# Side-chain swaps in a minibinder against corrinoid adenosyltransferase

This site on corrinoid adenosyltransferase poses two chemical problems at once. Its helices expose interleaved acidic and basic side chains, so a binder charge placed beside a partner may also lie near a like charge. Its loops offer aromatic rings, prolines and polar groups, which call for a fit in shape.

Target sequence: MKIYTRTGDDGTTGLLGAGRVSKAEPRVEAYGSVDELNALLGLVRVADTGRAFEAVVTAAQECLFTLGARLAASGPEMLARLAPLEERDIEALEREIDRLDGTLPPLTQFVLPGGSALAAQLHHARTVCRRAERRVVALSGVSSAEPIVVRYLNRLADLLFVMARAANQSAGVSDTPWTPRPRS

Starting binder, a 71-residue minibinder with two helices: GKSREELEAQLEFLEINLGKVRTRAKDAYQVWKKDPNGPKGKEREEMLKVLDKKEKRLEKMIKEVEEKLAQ

The predicted pose of the binder on its target:
């Protein structure tokens, strides 16, 4: 069965086993966003010259590769052949969040993304991670979008935020609070 | 002191983070419930303790901001 039709100026592409589908197809958008996020984590590792986050970011890249392959899979038979994402992968993110939170002063307001070069890269990756999460949520009702994938991406975005704070602290740079514009 | 706009932004930030803590607590409880006495049971109990402290701290800060906004 053809899931999608061609769009006007040939916005279609081929998928394994599914025939031609649109490049804007939600599954293509979802795994493309995960791939982009994974590439951004590569830039984070370059900016992390002290390798403060090397192990946790590399582990996240491995998980993102796994969930990207699962998003690209064309059906349940292909999914059964791929490694699953597991609860322990989310727990690893949560342990690191709590560890880093324990080293940081309490935060009571929004901050502007930026600071050190590493923190800026982490904030960029955080926003792409949030977009990837939205793309995966958009798969509901179209394919077998796994709830654990949404939870993983949600928690990864939280980790990237706290890592950006930790990166600024290590660099001796303060997070910049956002001050809303006063109403006259 | 903080402007009304600053207090409103602070309240929004705190409420977002309270929601995150509550979601993590709900998820941790569901995992703990499946095997409370297993090797991971103690770890999840410790997570729930940490999250409970965070929740109570956030609730206190929210009340303080709400009181300032009521003035």
């Amino acid at each position: 069965m053809k899931i999608y039709t061609r769009t006007g100026d040939d916005g279609t592409t081929g998928l394994l086993g599914a025939g031609r589908v649109s490049k804007a197809e939600p599954r293509v958008e979802a795994y493309g966003s995960v791939d982009e996020l994974n590439a951004l984590l590569g830039l984070v590792r370059v900016a992390d010259t002290g390798r403060a986050f090397e192990a946790v970011v590399t582990a996240a890249q491995e998980c993102l590769f796994t969930l990207g392959a699962r998003l690209a899979a064309s059906g349940p038979e292909m999914l059964a052949r791929l490694a699953p994402l597991e609860e322990r992968d989310i727990e690893a993110l949560e342990r690191e969040i709590d560890r880093l939170d324990g080293t940081l002063p309490p935060l009571t307001q929004f901050v502007l993304p930026g600071g050190s070069a590493l923190a800026a890269q982490l904030h960029h990756a955080r926003t792409v991670c949030r977009r990837a999460e939205r793309r995966v949520v958009a798969l509901s009702g179209v394919s077998s979008a796994e709830p654990i994938v949404v939870r993983y991406l949600n928690r990864l975005a939280d980790l990237l935020f706290v890592m950006a704070r930790a990166a600024n602290q290590s660099a001796g740079v303060s997070d910049t609070p956002w001050t809303p514009r006063p109403r006259s | 002191g903080k402007s009304r706009e600053e207090l409103e932004a602070q309240l929004e930030f705190l409420e977002i983070n309270l929601g995150k803590v509550r979601t993590r607590a709900k998820d941790a409880y569901q995992v703990w419930k499946k095997d409370p006495n297993g090797p991971k049971g103690k770890e999840r109990e410790e997570m729930l303790k940490v999250l409970d402290k965070k929740e109570k701290r956030l609730e206190k800060m929210i009340k303080e901001v709400e009181e300032k906004l009521a003035q």

All structures and binding effects described here come from computation, not measurement. Each variant is compared with the parent, the best design up to that point.

## The target's loops

The first variant has lysine in place of Ala9, a binder helix 1 residue that packs against the target's Trp178 and Pro180. The predicted verdict is greatly reduced binding, and the starting design remains the parent. No reliable bound arrangement emerges, so new contacts cannot be assigned. A charged amine may be poorly suited to these largely nonpolar rings.

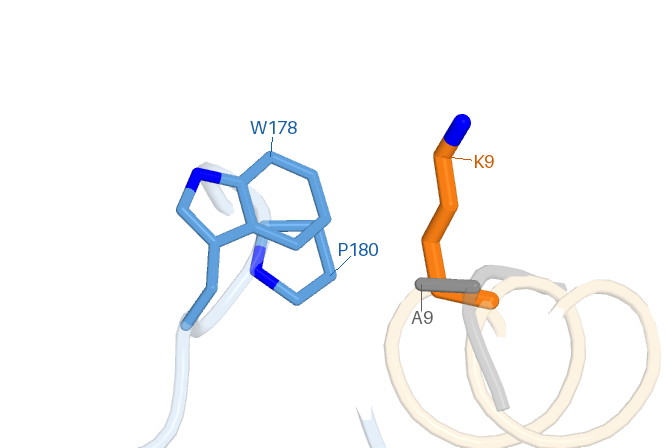
Lysine in place of binder Ala9 near target Trp178 and Pro180, with the old side chain gray, the new one orange and target residues blue, as in all close-ups. The close-ups each come from a single predicted structure, whose polar contacts are dashed; the text goes by what most predictions agree on, which may be fewer bonds.

Two helix 1 swaps come together: asparagine in place of Gln10, which hydrogen-bonds to target Thr108, and glutamine in place of Phe13, which lies against the target loop from Leu107 to Phe110. Modelled binding drops steeply, and both are discarded. The binder's position becomes uncertain. Losing the aromatic surface or shortening the hydrogen-bonding side chain could each be responsible.

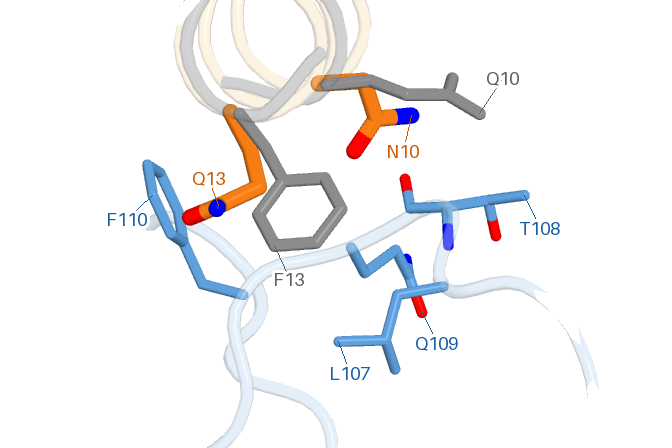
Asparagine and glutamine in place of binder Gln10 and Phe13, with target Leu107, Thr108, Gln109 and Phe110.

## Helix 2 and the flanking loop contacts

On binder helix 2, tryptophan goes in place of Met47, which only grazes target Glu94. For this variant the predicted strength of binding shrinks, and the parent stands. The indole rests against target Glu91, Glu94 and Arg95, but it probably covers these charged groups without compensating for the water they lose.

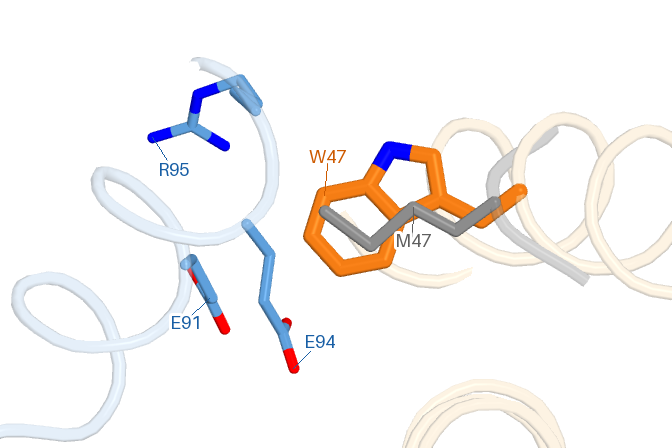
Tryptophan in place of binder Met47, with target Glu91, Glu94 and Arg95.

Another variant combines methionine in place of Phe13, the binder's ring against target residues 107 to 110, with glutamine in place of Arg57, which brushes target Pro106 from helix 2. The computed verdict is much weaker binding, and neither swap is kept. Again the complex cannot be modelled with confidence. Both variants lacking Phe13 fare this way, which suggests the ring matters, although each carries a second swap.

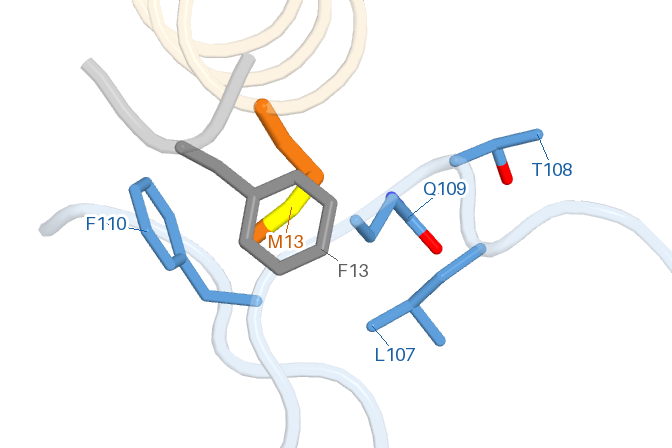
Methionine in place of binder Phe13, with target Leu107, Thr108, Gln109 and Phe110.

Arginine is then tried in place of binder Met47, with its glancing contact to target Glu94. Binding rises, per the model, and this variant becomes the parent. Arg47 forms a salt bridge with target Glu91 and packs against Glu94, although binder Lys20 and Arg24 lose their packing on target Asp158 and Glu94, respectively. The contrast with tryptophan suggests that this acidic spot rewards complementary charge more than bulk.

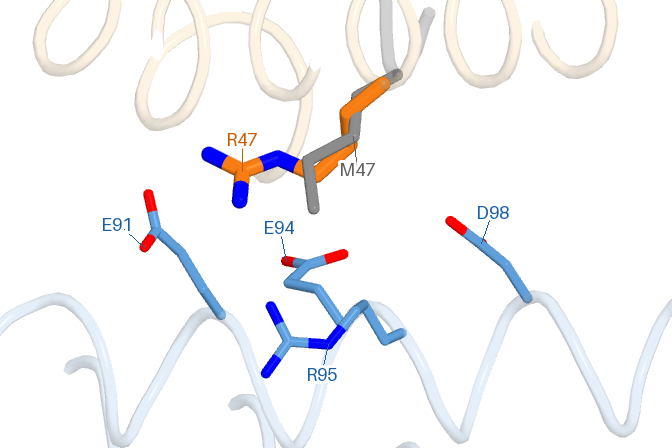
Arginine in place of binder Met47, with target Glu91, Glu94, Arg95 and Asp98.

The next variant alters helix 2 twice, with phenylalanine in place of Lys40, now salt-bridged to target Glu91, and lysine in place of Glu59, which has no stable target contact. Its predicted strength of binding grows, and both swaps enter the parent. Phe40 lies against target Arg88, binder Arg47 gains a salt bridge to target Glu94, and Lys59 stays clear of the target. An aromatic ring can pair well with arginine, but the shift in charge at position 59 may also contribute.

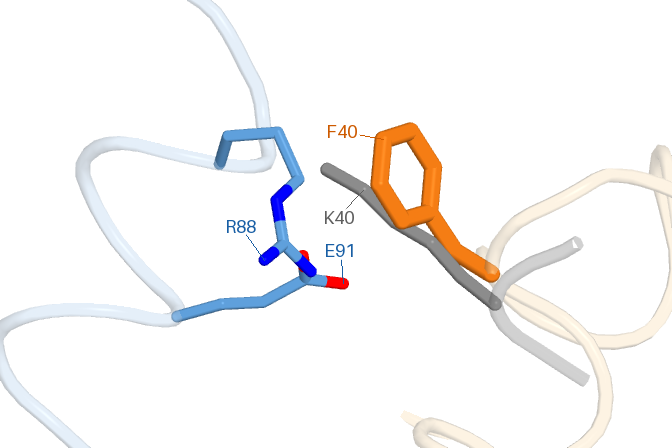
Phenylalanine in place of binder Lys40, with target Arg88 and Glu91.

In the binder's N-terminal loop, asparagine goes in place of Lys2, which hydrogen-bonds to target Gln109. The predicted verdict is essentially unchanged binding, so the parent keeps lysine. Asn2 makes no lasting contact, and the hydrogen bond from binder Gln10 to target Thr108 also disappears. Both bonds seem dispensable, perhaps because water readily replaces them.

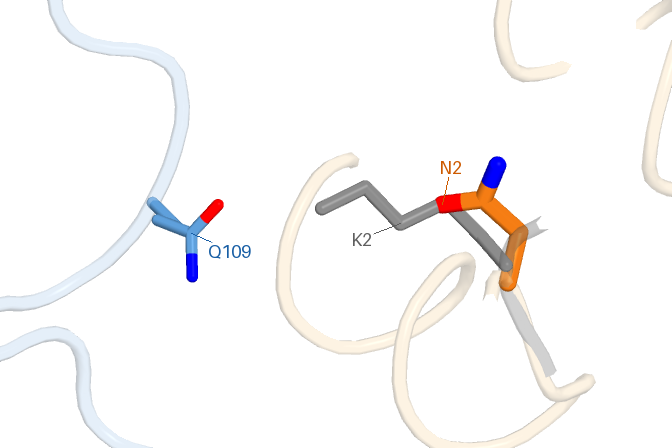
Asparagine in place of binder Lys2, with target Gln109.

Alanine is tried in place of Arg44, a helix 2 residue that packs and forms a salt bridge with target Glu91 while lying near the like charge of target Arg88. Modelled binding drops, and Arg44 stays. Ala44 loses touch with the target. Elsewhere, binder Phe40 reaches target Glu91, and target Arg183 gains a salt bridge from binder Glu5 but also a like-charged neighbor in binder Arg4. The original bridge appears to be worth more than any repulsion it brings.

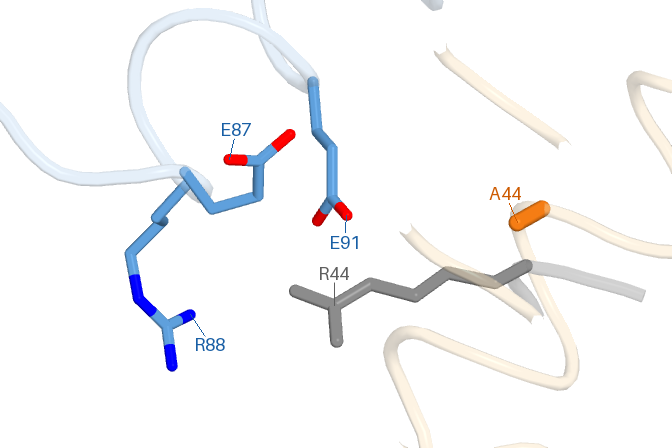
Alanine in place of binder Arg44, with target Glu87, Arg88 and Glu91.

## Along helix 1

Leucine goes in place of Val31, which sits late in binder helix 1 against target Glu87. For this variant the computed strength of binding grows, making it the new parent. Leu31 packs against both Glu87 and Glu91 of the target. Binder Lys20 regains its packing on target Asp158, while binder Asp27 loses packing on target Arg151. Leucine's longer reach plausibly lets it cover the methylene groups of both glutamates.

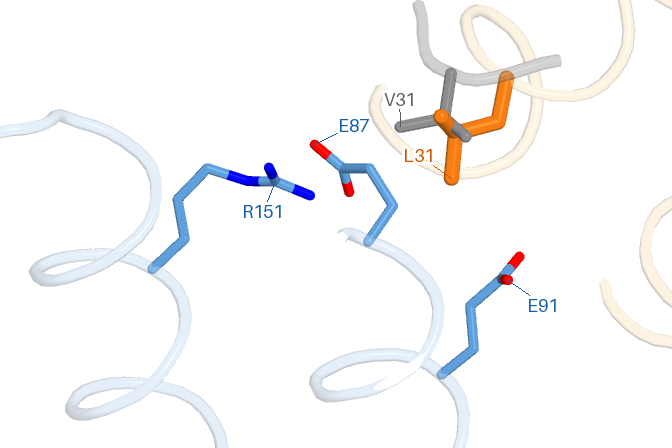
Leucine in place of binder Val31, with target Glu87, Glu91 and Arg151.

A double variant has alanine in place of Glu8, salt-bridged to target Arg183, and glutamate in place of Asp27, salt-bridged to target Arg151 and Arg155. The modelled verdict is little change in binding, and the parent is retained. Ala8 makes no stable contact. Glu27 keeps both bridges and packs on Arg151, but approaches the like charge of target Glu94. These effects may cancel, or each may be small.

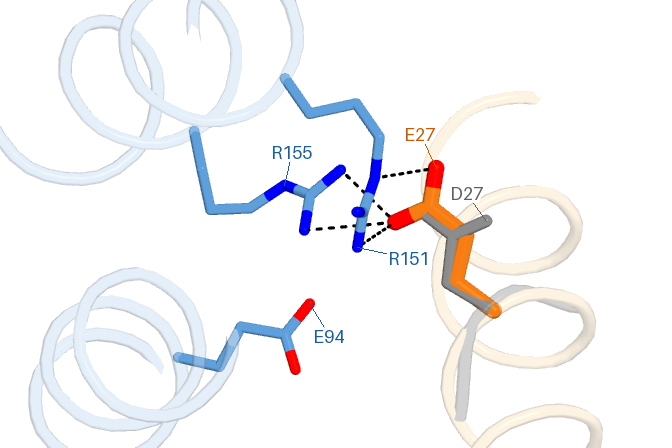
Glutamate in place of binder Asp27, with target Glu94, Arg151 and Arg155.

Glutamine is tried alone in place of binder Asp27, the partner of target Arg151 and Arg155. Binding holds steady, per the model, and aspartate is retained. Gln27 trades the salt bridges for a hydrogen bond to Arg155. A neutral polar group evidently suffices, possibly because an acid's attraction to the arginines is offset by nearby target Glu94.

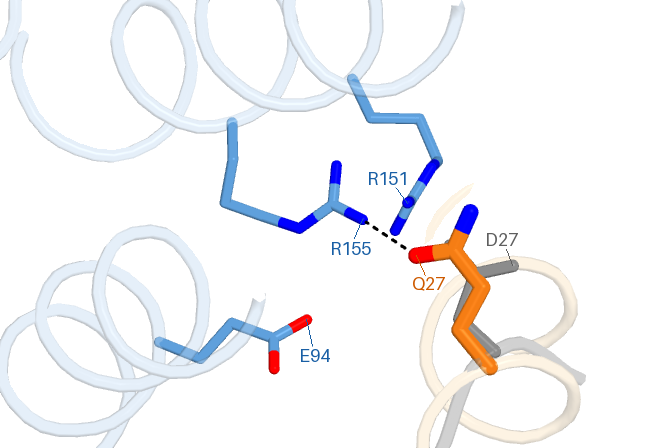
Glutamine in place of binder Asp27, with target Glu94, Arg151 and Arg155.

Methionine goes in place of binder Ile16, which rests on target Phe110. The predicted strength of binding persists, and the parent is unchanged. Met16 lies against the same ring, suggesting that either hydrophobic shape serves here.

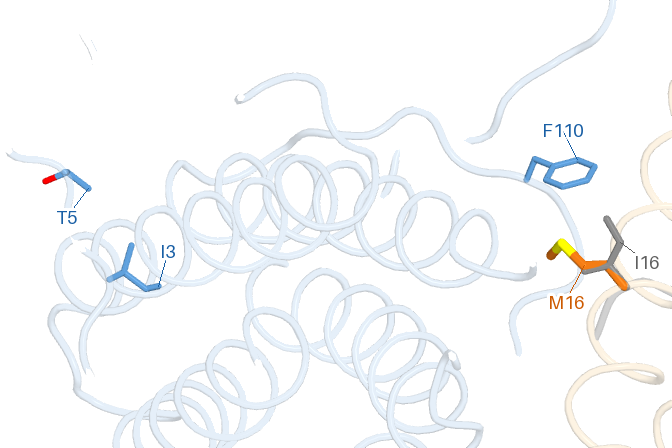
Methionine in place of binder Ile16, with target Ile3, Thr5 and Phe110.

Isoleucine then goes in place of binder Leu31, which spans target Glu87 and Glu91. The computed verdict is reduced binding, so leucine stays. Ile31 touches only Glu87. Binder Arg24 loses packing on target Glu94, while binder Asp27 recovers it on target Arg151. Like valine, isoleucine branches at the β-carbon and misses Glu91, so shape appears to matter more than volume.

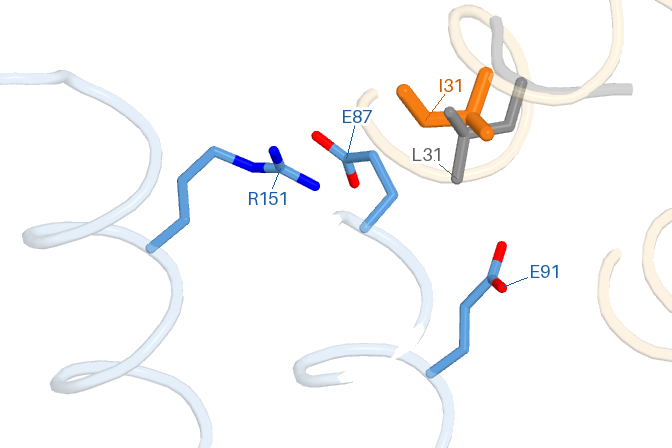
Isoleucine in place of binder Leu31, with target Glu87, Glu91 and Arg151.

Alanine in place of Arg24 is tried together with leucine in place of Arg44. Binder Arg24 forms salt bridges with target Glu94 and Asp98 and packs on Glu94 and the like-charged Arg155, while binder Arg44 pairs with target Glu91 near Arg88. Predicted binding falls sharply, and neither swap is adopted.

Neither new side chain holds a target contact. Binder Arg47 picks up target Asp98, but binder Lys20, Asp27 and Leu31 each lose an interaction, and binder Glu43 comes close to the like charge of target Glu91. Removing both cations probably unsettles the charge network. The loss exceeds that from alanine at position 44 alone, which implicates Arg24 without isolating it from the leucine.

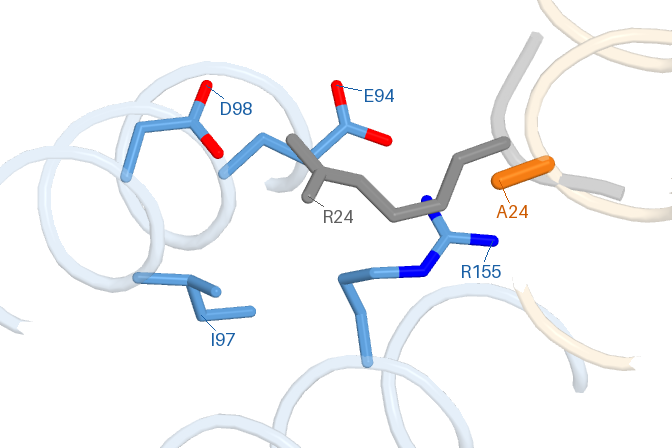
Alanine in place of binder Arg24, with target Glu94, Ile97, Asp98 and Arg155.

## The loop and helix surfaces and their rim

One variant pairs tryptophan in place of Ala9, which sits on target Trp178 and Pro180, with tyrosine in place of Arg47, which packs and forms salt bridges with target Glu91 and Glu94 near Arg95. Its expected strength of binding shrinks, and the parent stands.

Trp9 keeps alanine's partners, but binder Glu5 loses its packing on target Pro182 and its hydrogen bond to the Arg183 backbone, and binder Glu6 leaves target Thr179. Tyr47 retains only the packing on Glu94. Either the disturbed loop contacts or the lost bridges could explain the decline. Because the binder still docks with tryptophan at position 9, size alone is unlikely to explain the result with lysine there.

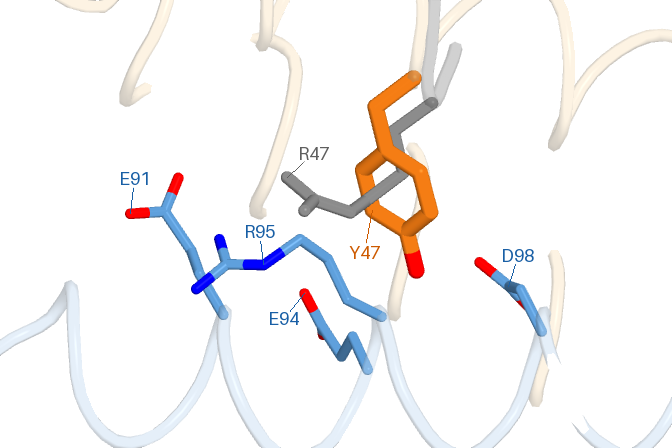
Tyrosine in place of binder Arg47, with target Glu91, Glu94, Arg95 and Asp98.

On helix 2, leucine goes in place of binder Met61, which skims target Thr108. The predicted verdict is about the same binding, and methionine is kept. Leu61 makes an equally faint contact, consistent with a peripheral position.

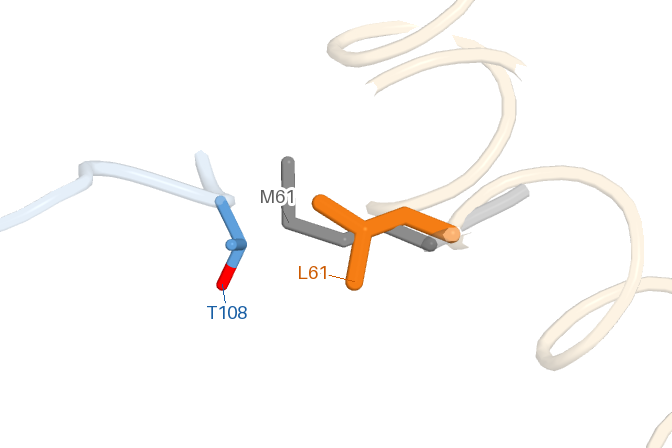
Leucine in place of binder Met61, with target Thr108.

## The assembled interface

The best design carries leucine in place of Val31, phenylalanine in place of Lys40, arginine in place of Met47 and lysine in place of Glu59. It is predicted to bind far better than the starting design, with a confidently modelled interface.

Final binder: GKSREELEAQLEFLEINLGKVRTRAKDAYQLWKKDPNGPFGKEREERLKVLDKKEKRLKKMIKEVEEKLAQ

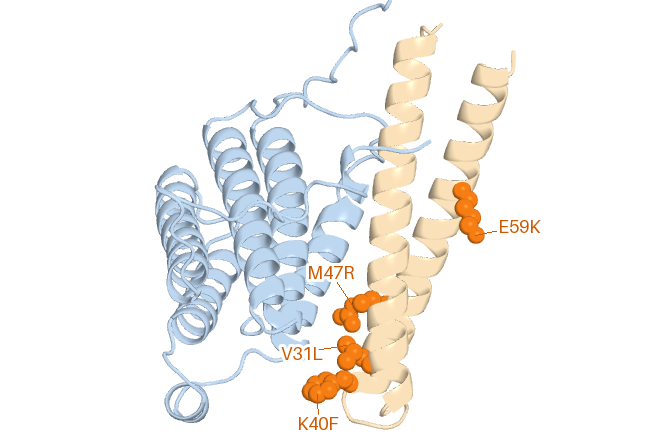
The whole final complex, with the target pale blue, the binder pale orange and side chains that differ from the start as orange spheres.

On the target's helices, the predictions favor long cations facing Glu91, Glu94 and Asp98. Single swaps support arginine at binder positions 44 and 47, and a paired swap points to Arg24. Binder Lys20 and Lys54 add salt bridges but are untested. Leucine is preferred at position 31, where it reaches target Glu87 and Glu91. Phe40 against target Arg88 is favored only jointly with Lys59.

On the target's loops, the predictions favor keeping binder Phe13 against residues 107 to 110, on the evidence of paired swaps, and Ala9 against Trp178 and Pro180. Position 16 accepts isoleucine or methionine, position 27 an acid or glutamine, and the tested swaps at 2, 8 and 61 appear to matter little. The models argue against lysine at 9, aromatic bulk at 47, β-branching at 31 and removing the arginines that face the target's acidic residues.